Researcher: The target is a DUF6415 family natural product biosynthesis protein from Streptomyces.

Target sequence: MDWKQVYRSLDRLLGEDDHPQPTHIDHDAAEELAQRFRGAVMQLVHRGLRDDADRDPEAARLIALARELRDEELPSGAQQALGLLRRLGAVTVELVDRLESMGIIEGVSKC

Starting binder: SAKRRRRRLRPGEDPAEVAKRIAEELLGVTLVEVLEEHENPERGRYVLEYEDENGNEVFIDAALSSSGILSVEAFVAPPPPQ

Modelled complex:
């Protein structure tokens, strides 16, 4: 997994520092970003389950939410698609943070 | 997206082998190399990773319930560029 590219995508999507969140996205870019976040979620969930992360209630909640959002079909409307991508991105960050705090993954988060 | 299947495990079946076969059927691939096999039968948890015939990584997350239902989730990810 190319985590640098995942974090670059998160920065662009969620708005970091002086860069506001985008207000539109074309369909092909949305599909590419969705696949990137779904791939990240799939690998985070896989590692979490390997190490029984769901023994922790917050990690269990995040894993369930990540699986649900991963499985949602990307809406055709640009604003609805951005909404799903932002939720996927947010759960990805939260899951990374939680799994790192549990010592299950290392060196993935961006400070 | 991940593909999912549930089925009842027959007596004597190995949950990891059944999960592997289900993943091959769901994804339409042949698994040719083991990358990781983590099995926790006490929790009914099987977290497996293989390489398919095209060199892609295949991730399998399977859970066996106390009632004998095996739930299998599998997905394919291309390897990172070299």
């Amino acid at each position: 997994m190319d985590w640098k590219q995942v974090y670059r995508s998160l920065d662009r999507l969620l708005g970091e520092d002086d860069h506001p969140q985008p207000t539109h996205i074309d369909h092909d870019a949305a599909e590419e970003l969705a696949q990137r976040f779904r791939g990240a979620v799939m690998q985070l969930v896989h590692r979490g389950l390997r190490d029984d992360a769901d023994r922790d209630p917050e990690a269990a909640r995040l894993i369930a939410l990540a699986r649900e959002l991963r499985d949602e079909e990307l809406p055709s409307g640009a604003q609805q698609a951005l909404g799903l991508l932002r939720r996927l991105g947010a759960v990805t960050v939260e899951l990374v943070d939680r799994l790192e705090s549990m010592g299950i993954i290392e060196g993935v988060s961006k400070c | 997206s991940a593909k999912r299947r549930r089925r009842r495990l027959r007596p004597g079946e190995d949950p990891a082998e059944v999960a592997k076969r289900i993943a091959e059927e769901l994804l339409g691939v042949t698994l040719v190399e083991v990358l990781e096999e983590h099995e926790n039968p006490e929790r009914g948890r099987y977290v497996l990773e293989y390489e398919d015939e095209n060199g892609n990584e295949v991730f399998i997350d399977a859970a066996l319930s106390s009632s004998g239902i095996l739930s299998v989730e599998a997905f394919v990810a291309p390897p990172p560029p070299q």

Modeller: Every structure and every change in binding discussed here is a prediction, not a measurement.

Researcher: The first round changes the binder from R to K at position 4 and F to V at position 75. R4 forms a salt bridge with target D71, close to the like-charged R70, while F75 rests on target M42. True or false: these substitutions would cost some binding.

Modeller: True, binding is predicted to drop, so the starting design remains the parent. V75 still meets target M42, but K4 has no lasting contact. Binder F59 gains target M42, and binder D61 leaves target H46 and pairs with R67. Shrinking the ring at 75 may let the interface shift, though either substitution could be responsible.

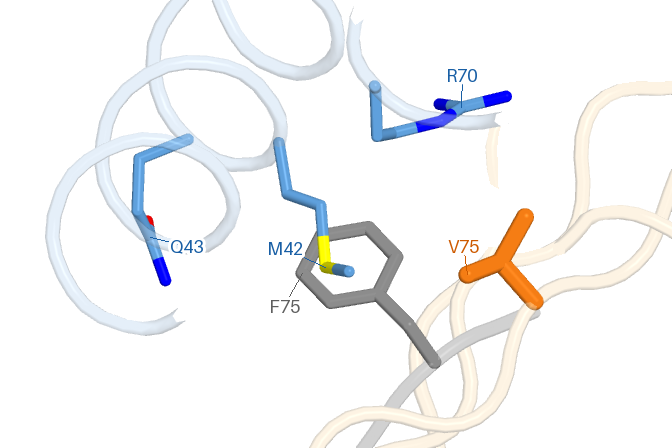
F to V at position 75 near target M42, Q43 and R70, with the old side chain gray, the new one orange and target residues blue. Here and below, any dashes link polar atoms that lie close in one sampled model; the text follows the consensus of the predictions, so the two can differ.

Researcher: Suppose R to E at position 4 and F to H at position 75 were introduced, at those same contacts with target D71 and M42. What would happen to binding?

Modeller: It is expected to weaken. H75 stays against target M42, while E4 finds no stable partner. Glutamate cannot replace a salt bridge to an aspartate, and the more polar histidine may suit methionine less well.

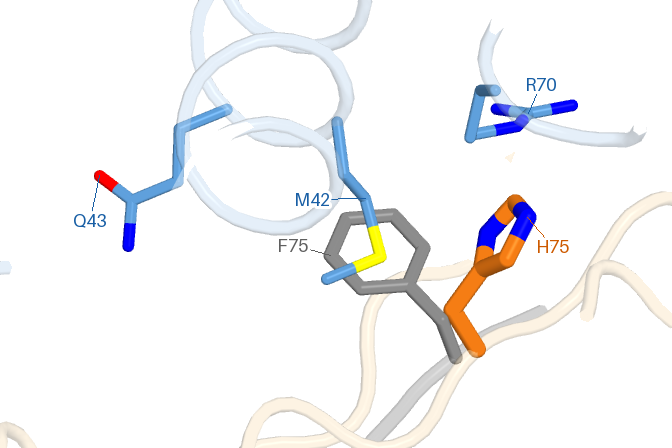
F to H at position 75, with target M42, Q43 and R70.

Researcher: Suppose D to A at position 61 and E to L at position 73 were present. D61 hydrogen-bonds to target H46 and lies against it and L49; E73 forms salt bridges with target R67 and R70. Would this be a poorer binder?

Modeller: Yes, a far poorer one in the prediction, with no reliable placement on the target. Both carboxylates give way to nonpolar groups that can form neither hydrogen bonds nor salt bridges, which probably explains the loss.

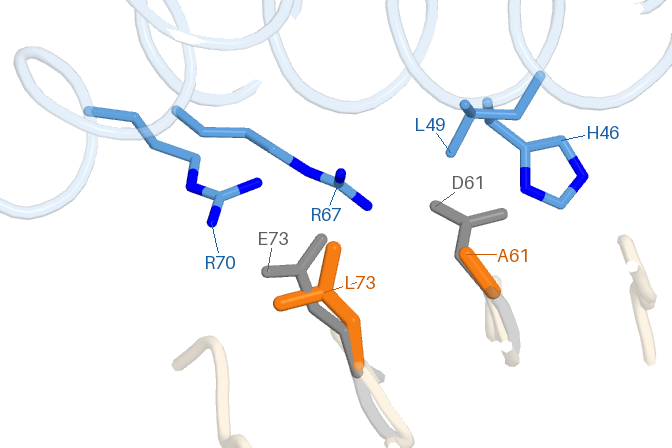
D to A at position 61 and E to L at position 73, overlaid on the parent's pose, with target H46, L49, R67 and R70.

Researcher: Binder R45 lies against target L49 and pairs with D52 and D54. True or false: R to Y at position 45 would cost binding.

Modeller: True, and the predicted loss is large, leaving the binding arrangement uncertain. As a lone substitution, it singles out this position. Tyrosine offers bulk but no positive charge for the target's aspartates, and its rigid ring may fit badly where a flexible chain lay.

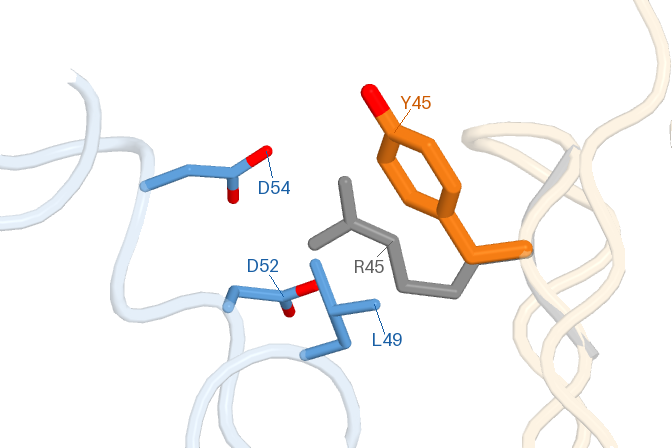
R to Y at position 45, overlaid on the parent's pose, with target L49, D52 and D54.

Researcher: Suppose A to V at position 2 and R to K at position 4 were introduced. A2 only grazes target M42, and R4 pairs with target D71 near R70. What would happen?

Modeller: Binding is predicted to improve, and this design becomes the parent. V2 settles against target M42 and R70, while K4 keeps the D71 salt bridge without the close approach to R70's charge. Added packing and reduced repulsion could both help, but their shares cannot be separated.

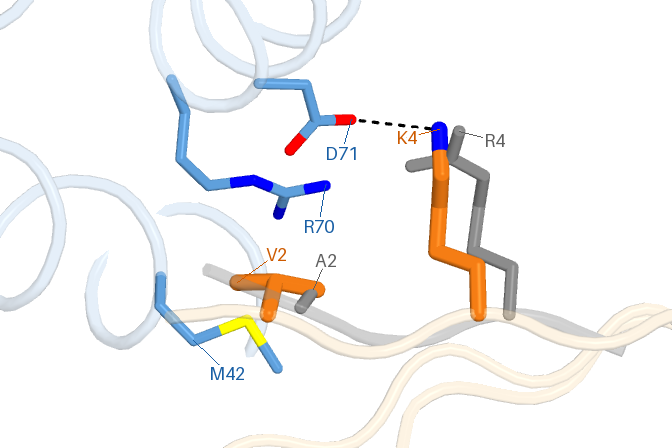
A to V at position 2 and R to K at position 4, with target M42, R70 and D71.

Researcher: Suppose E to Q at position 73 and A to N at position 74 were present. E73 bridges to target R67 and R70, near the acidic D71, and A74 hardly reaches target M42. Would the binder be poorer?

Modeller: Yes, much poorer as modelled, and no dependable bound structure emerges. Glutamine keeps roughly the shape of glutamate without its charge, suggesting that the salt bridges matter. Asparagine is also a poor strand former, so position 74 may contribute.

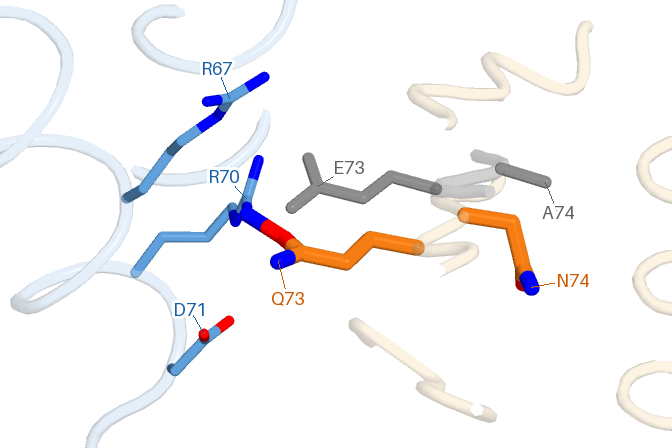
E to Q at position 73 and A to N at position 74, with target R67, R70 and D71.

Researcher: Binder V2 contacts target M42 and R70, and binder D61 contacts target H46 and L49. True or false: V to S at position 2 with D to S at position 61 would cost binding.

Modeller: True, computed binding falls sharply. S2 only brushes target M42, and S61 keeps the hydrogen bond to target H46 but loses the packing on H46 and L49. Serine seems too small to cover these surfaces.

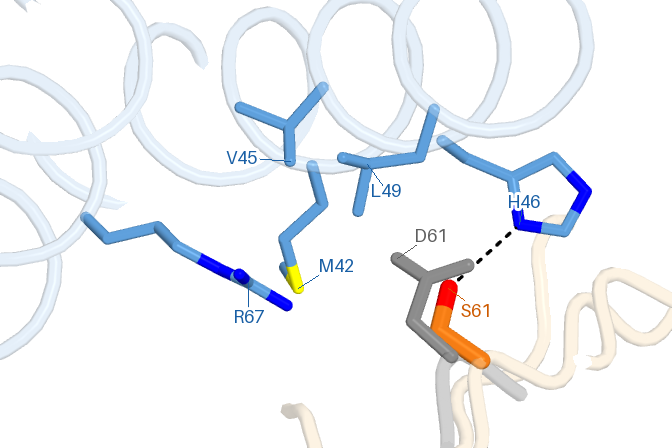
D to S at position 61, with target M42, V45, H46, L49 and R67.

Researcher: Suppose I to V at position 60 were introduced, where the isoleucine has only marginal contact with target H46. What would happen to binding?

Modeller: Little change is predicted, and the parent stays. V60 is just as peripheral to target H46. Both residues are branched, nonpolar and comfortable in a strand, so the interface probably feels little difference.

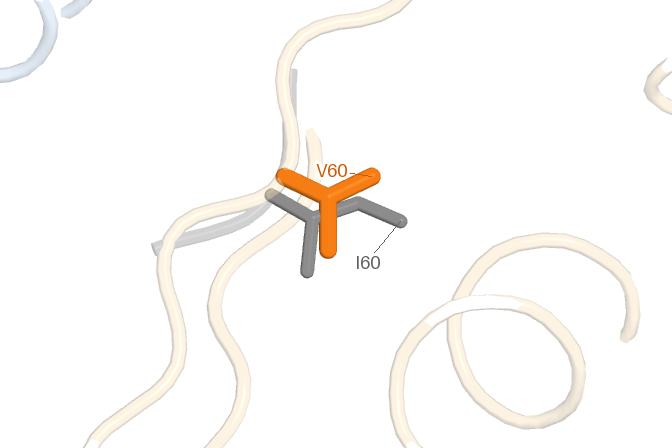
I to V at position 60, with no target residue near enough to draw.

Researcher: Suppose K to S at position 4 and R to D at position 43 were present. K4 pairs with target D71. R43, in a loop, pairs with target D52 and D54 and lies against the like-charged R55. Would this be a poorer binder?

Modeller: Yes, the prediction is far poorer. S4 holds no consistent contact, and D43 puts a negative charge beside target D52. Binder E49 picks up contact with target H46, but that apparently cannot offset the missing salt bridges and the new repulsion.

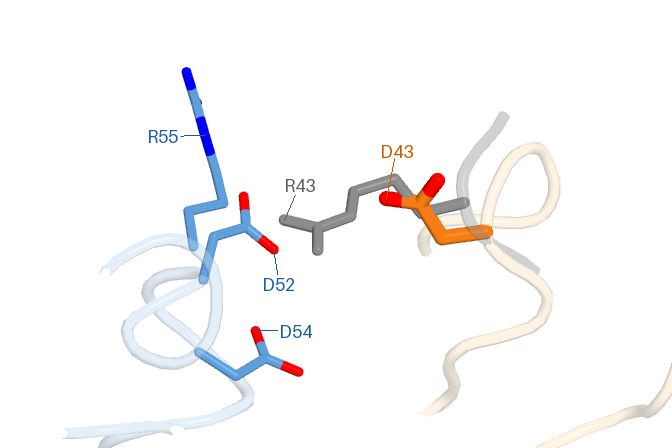
R to D at position 43, with target D52, D54 and R55.

Researcher: Binder V47 sits against target H46, L49 and R50, while binder D61 shares H46 and L49 from the next strand. True or false: V to Y at position 47 with D to K at position 61 would cost binding.

Modeller: True, a great deal by prediction. The placement is too uncertain to give new contacts. Larger side chains may crowd the target helix, and the charge reversal at 61 could be unwelcome near target R67.

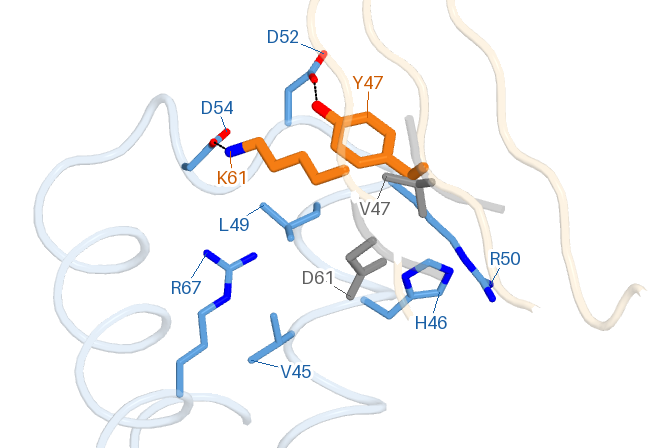
V to Y at position 47 and D to K at position 61, with target residues including H46, L49, R50 and R67.

Researcher: Suppose E to T at position 73 and F to Y at position 75 were introduced. E73 pairs with target R67 and R70, and F75 covers target G39 and M42. What would happen?

Modeller: Binding is expected to weaken. T73 touches target M42 and R70 without salt bridges, and Y75 adds target Q43 to the ring's contacts. Binder V2 moves from target M42 and R70 to R38, binder K4 trades its salt bridge for a hydrogen bond to target D71's backbone, and binder R45 nears target R67. Losing the charge at 73 may let the binder slip, though that substitution is not isolated.

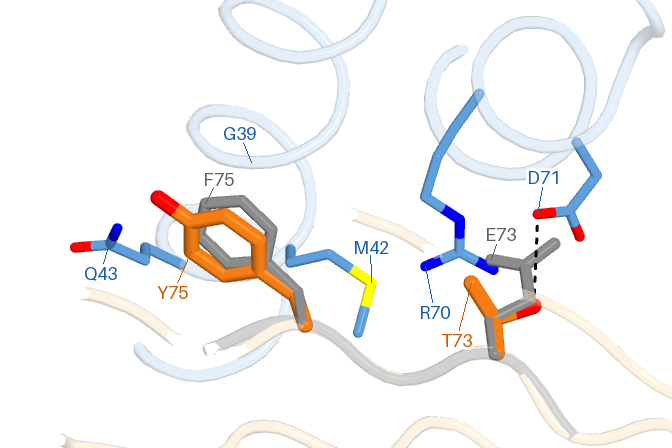
E to T at position 73 and F to Y at position 75, with the parent overlaid on the new pose, beside target G39, M42, Q43, R70 and D71.

Researcher: Suppose H to V at position 38 were present. H38 leans on target R50 and hydrogen-bonds to its backbone. Would the binder be poorer?

Modeller: No, it is predicted to be about as good, and the parent is kept. V38 still leans on target R50 without the hydrogen bond, which suggests that this bond adds little.

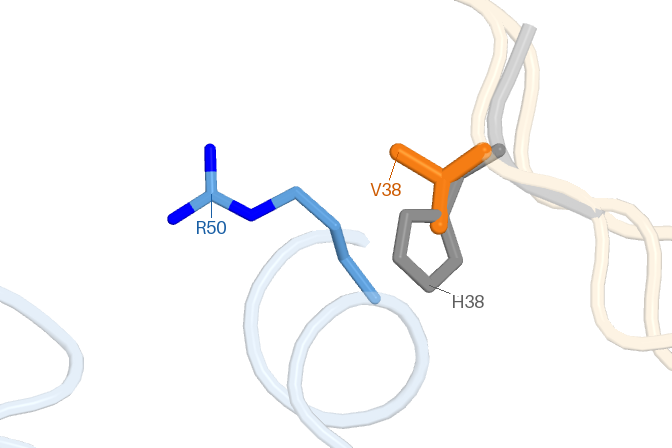
H to V at position 38, with target R50.

Researcher: Binder N40 only skims target D52, while binder D61 engages target H46 and L49. True or false: N to T at position 40 with D to S at position 61 would cost binding.

Modeller: True, modelled binding declines. T40 remains at the fringe of target D52, and S61 again hydrogen-bonds to target H46 without the packing. That makes position 61 the likelier cause, and hints that the hydrogen bond alone is insufficient.

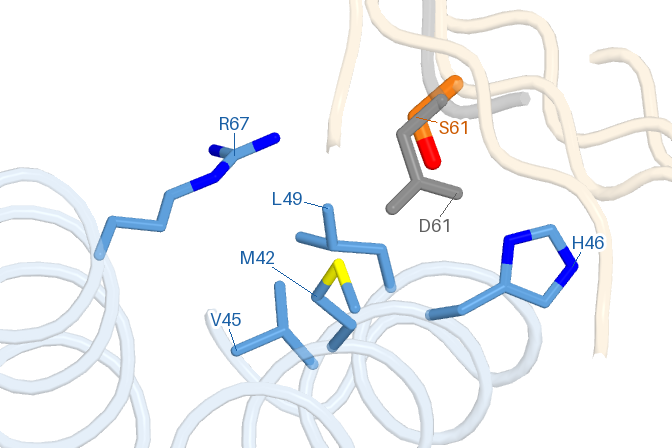
D to S at position 61, beside target M42, V45, H46, L49 and R67.

Researcher: Suppose L to I at position 48 and D to N at position 61 were introduced. L48 scarcely meets target H46, whereas D61 hydrogen-bonds to it and presses on it and L49. What would happen?

Modeller: Binding is predicted to weaken. I48 stays marginal, and N61 keeps the hydrogen bond and packing while adding target M42. The contacts do not explain this loss.

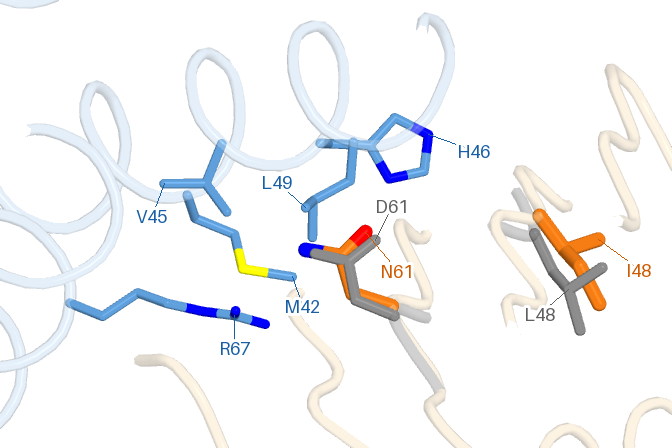
L to I at position 48 and D to N at position 61, with target M42, V45, H46, L49 and R67.

Researcher: Suppose A to E at position 63 and F to Y at position 75 were present. A63 has no regular contact with the target, and F75 lies over target G39 and M42. Would this be a poorer binder?

Modeller: No, a better one by prediction, and both substitutions pass into the new parent. E63 also lacks a regular partner, and Y75 covers the same target residues, so the contacts offer no clear reason or way to assign credit. Tyrosine does appear acceptable here, which points to T73 as the trouble in the earlier pairing.

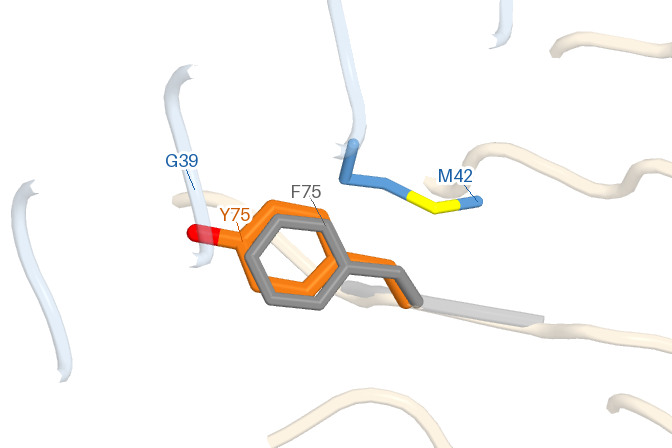
F to Y at position 75, with target G39 and M42.

Researcher: Binder R45 lies along target L49 and forms salt bridges with D52 and D54. True or false: R to V at position 45 would cost binding.

Modeller: True, predicted binding is weaker. V45 hardly reaches target L49, and the salt bridges are gone. Since tyrosine also fares badly, the position seems to need arginine's combination of reach and positive charge.

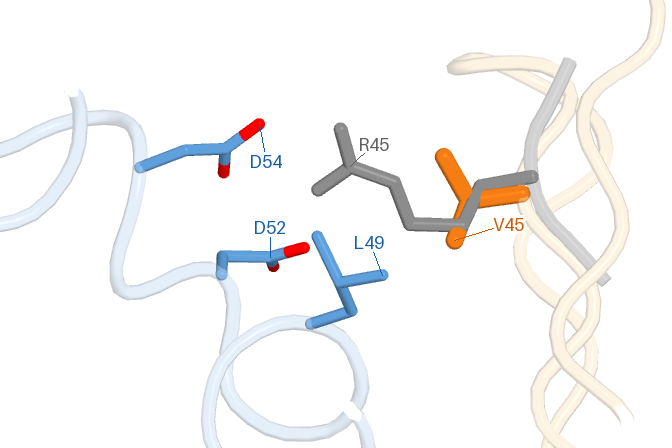
R to V at position 45, with target L49, D52 and D54.

Researcher: Suppose F to L at position 59 were introduced, where the ring rests on target Q43 and H46. What would happen to binding?

Modeller: It is expected to improve, and L59 joins the parent. Leucine keeps target Q43 and H46 and also contacts M42. Its smaller, branched side chain may fit this face of the helix better than a flat ring.

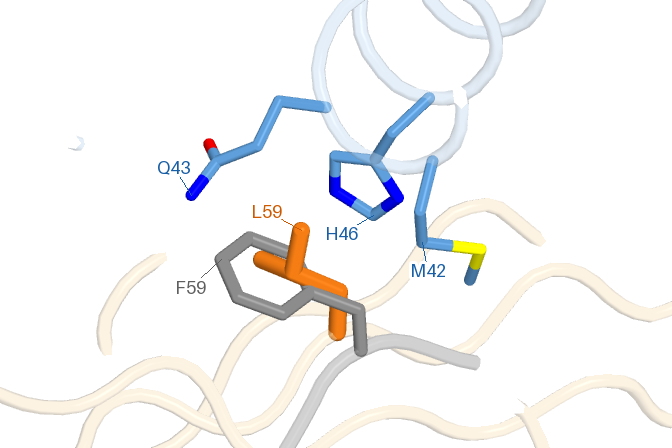
F to L at position 59, with target M42, Q43 and H46.

Researcher: Suppose H to V at position 38 and D to N at position 61 were present. H38 touches target R50, and D61 touches target H46 and L49, hydrogen-bonding to the histidine. Would the binder be poorer?

Modeller: No, computed binding is about the same, so the parent stands. V38 and N61 preserve those contacts. Asparagine resembles aspartate in size, so charge at 61 seems dispensable here. Its earlier loss may reflect the accompanying I48 or the different parent.

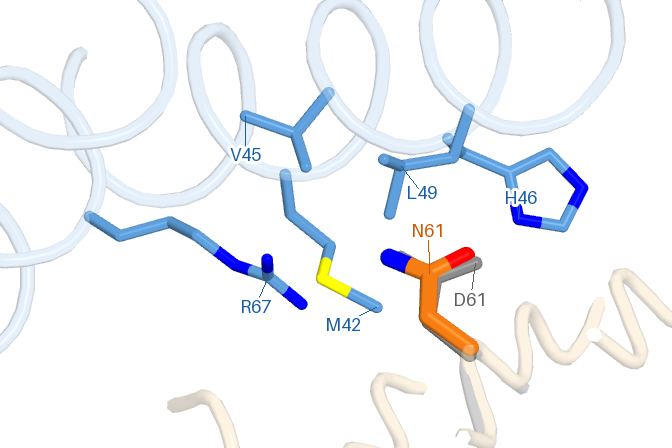
D to N at position 61, with target M42, V45, H46, L49 and R67.

Researcher: Which design is best overall?

Modeller: The one carrying A to V at position 2, R to K at position 4, F to L at position 59, A to E at position 63 and F to Y at position 75. It is predicted to bind far better than the start, with a confidently modelled interface.

Its sequence: SVKKRRRRLRPGEDPAEVAKRIAEELLGVTLVEVLEEHENPERGRYVLEYEDENGNEVLIDAELSSSGILSVEAYVAPPPPQ

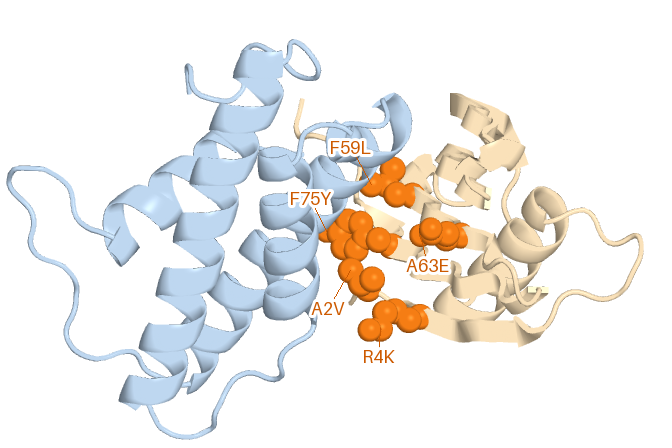
The whole final complex, with the target pale blue, the binder pale orange and side chains that differ from the start as orange spheres.

Researcher: What does this target want from a binder?

Modeller: The predictions favor close packing flanked by complementary charges. Binder R43 and R45 supply positive charge to target D52 and D54, binder K4 meets target D71, and binder E73 supplies negative charge to target R67 and R70. Binder E36 pairs with target R50, though no round tests it.

Between these, the predictions favor modest nonpolar side chains at binder positions 2, 47 and 59, against the target helix from M42 to R50, and an aromatic ring such as tyrosine at 75, over target G39 and M42. Binder position 61 seems to need both packing and a hydrogen bond to target H46, which aspartate provides and asparagine sometimes matches. Positions 38 and 60 tolerate valine.

Many substitutions come in pairs, so individual blame is tentative, but the predictions argue against removing or reversing the charges at 4, 43, 45 and 73, shrinking 2, 61 or 75, and crowding 47 and 61 with large side chains.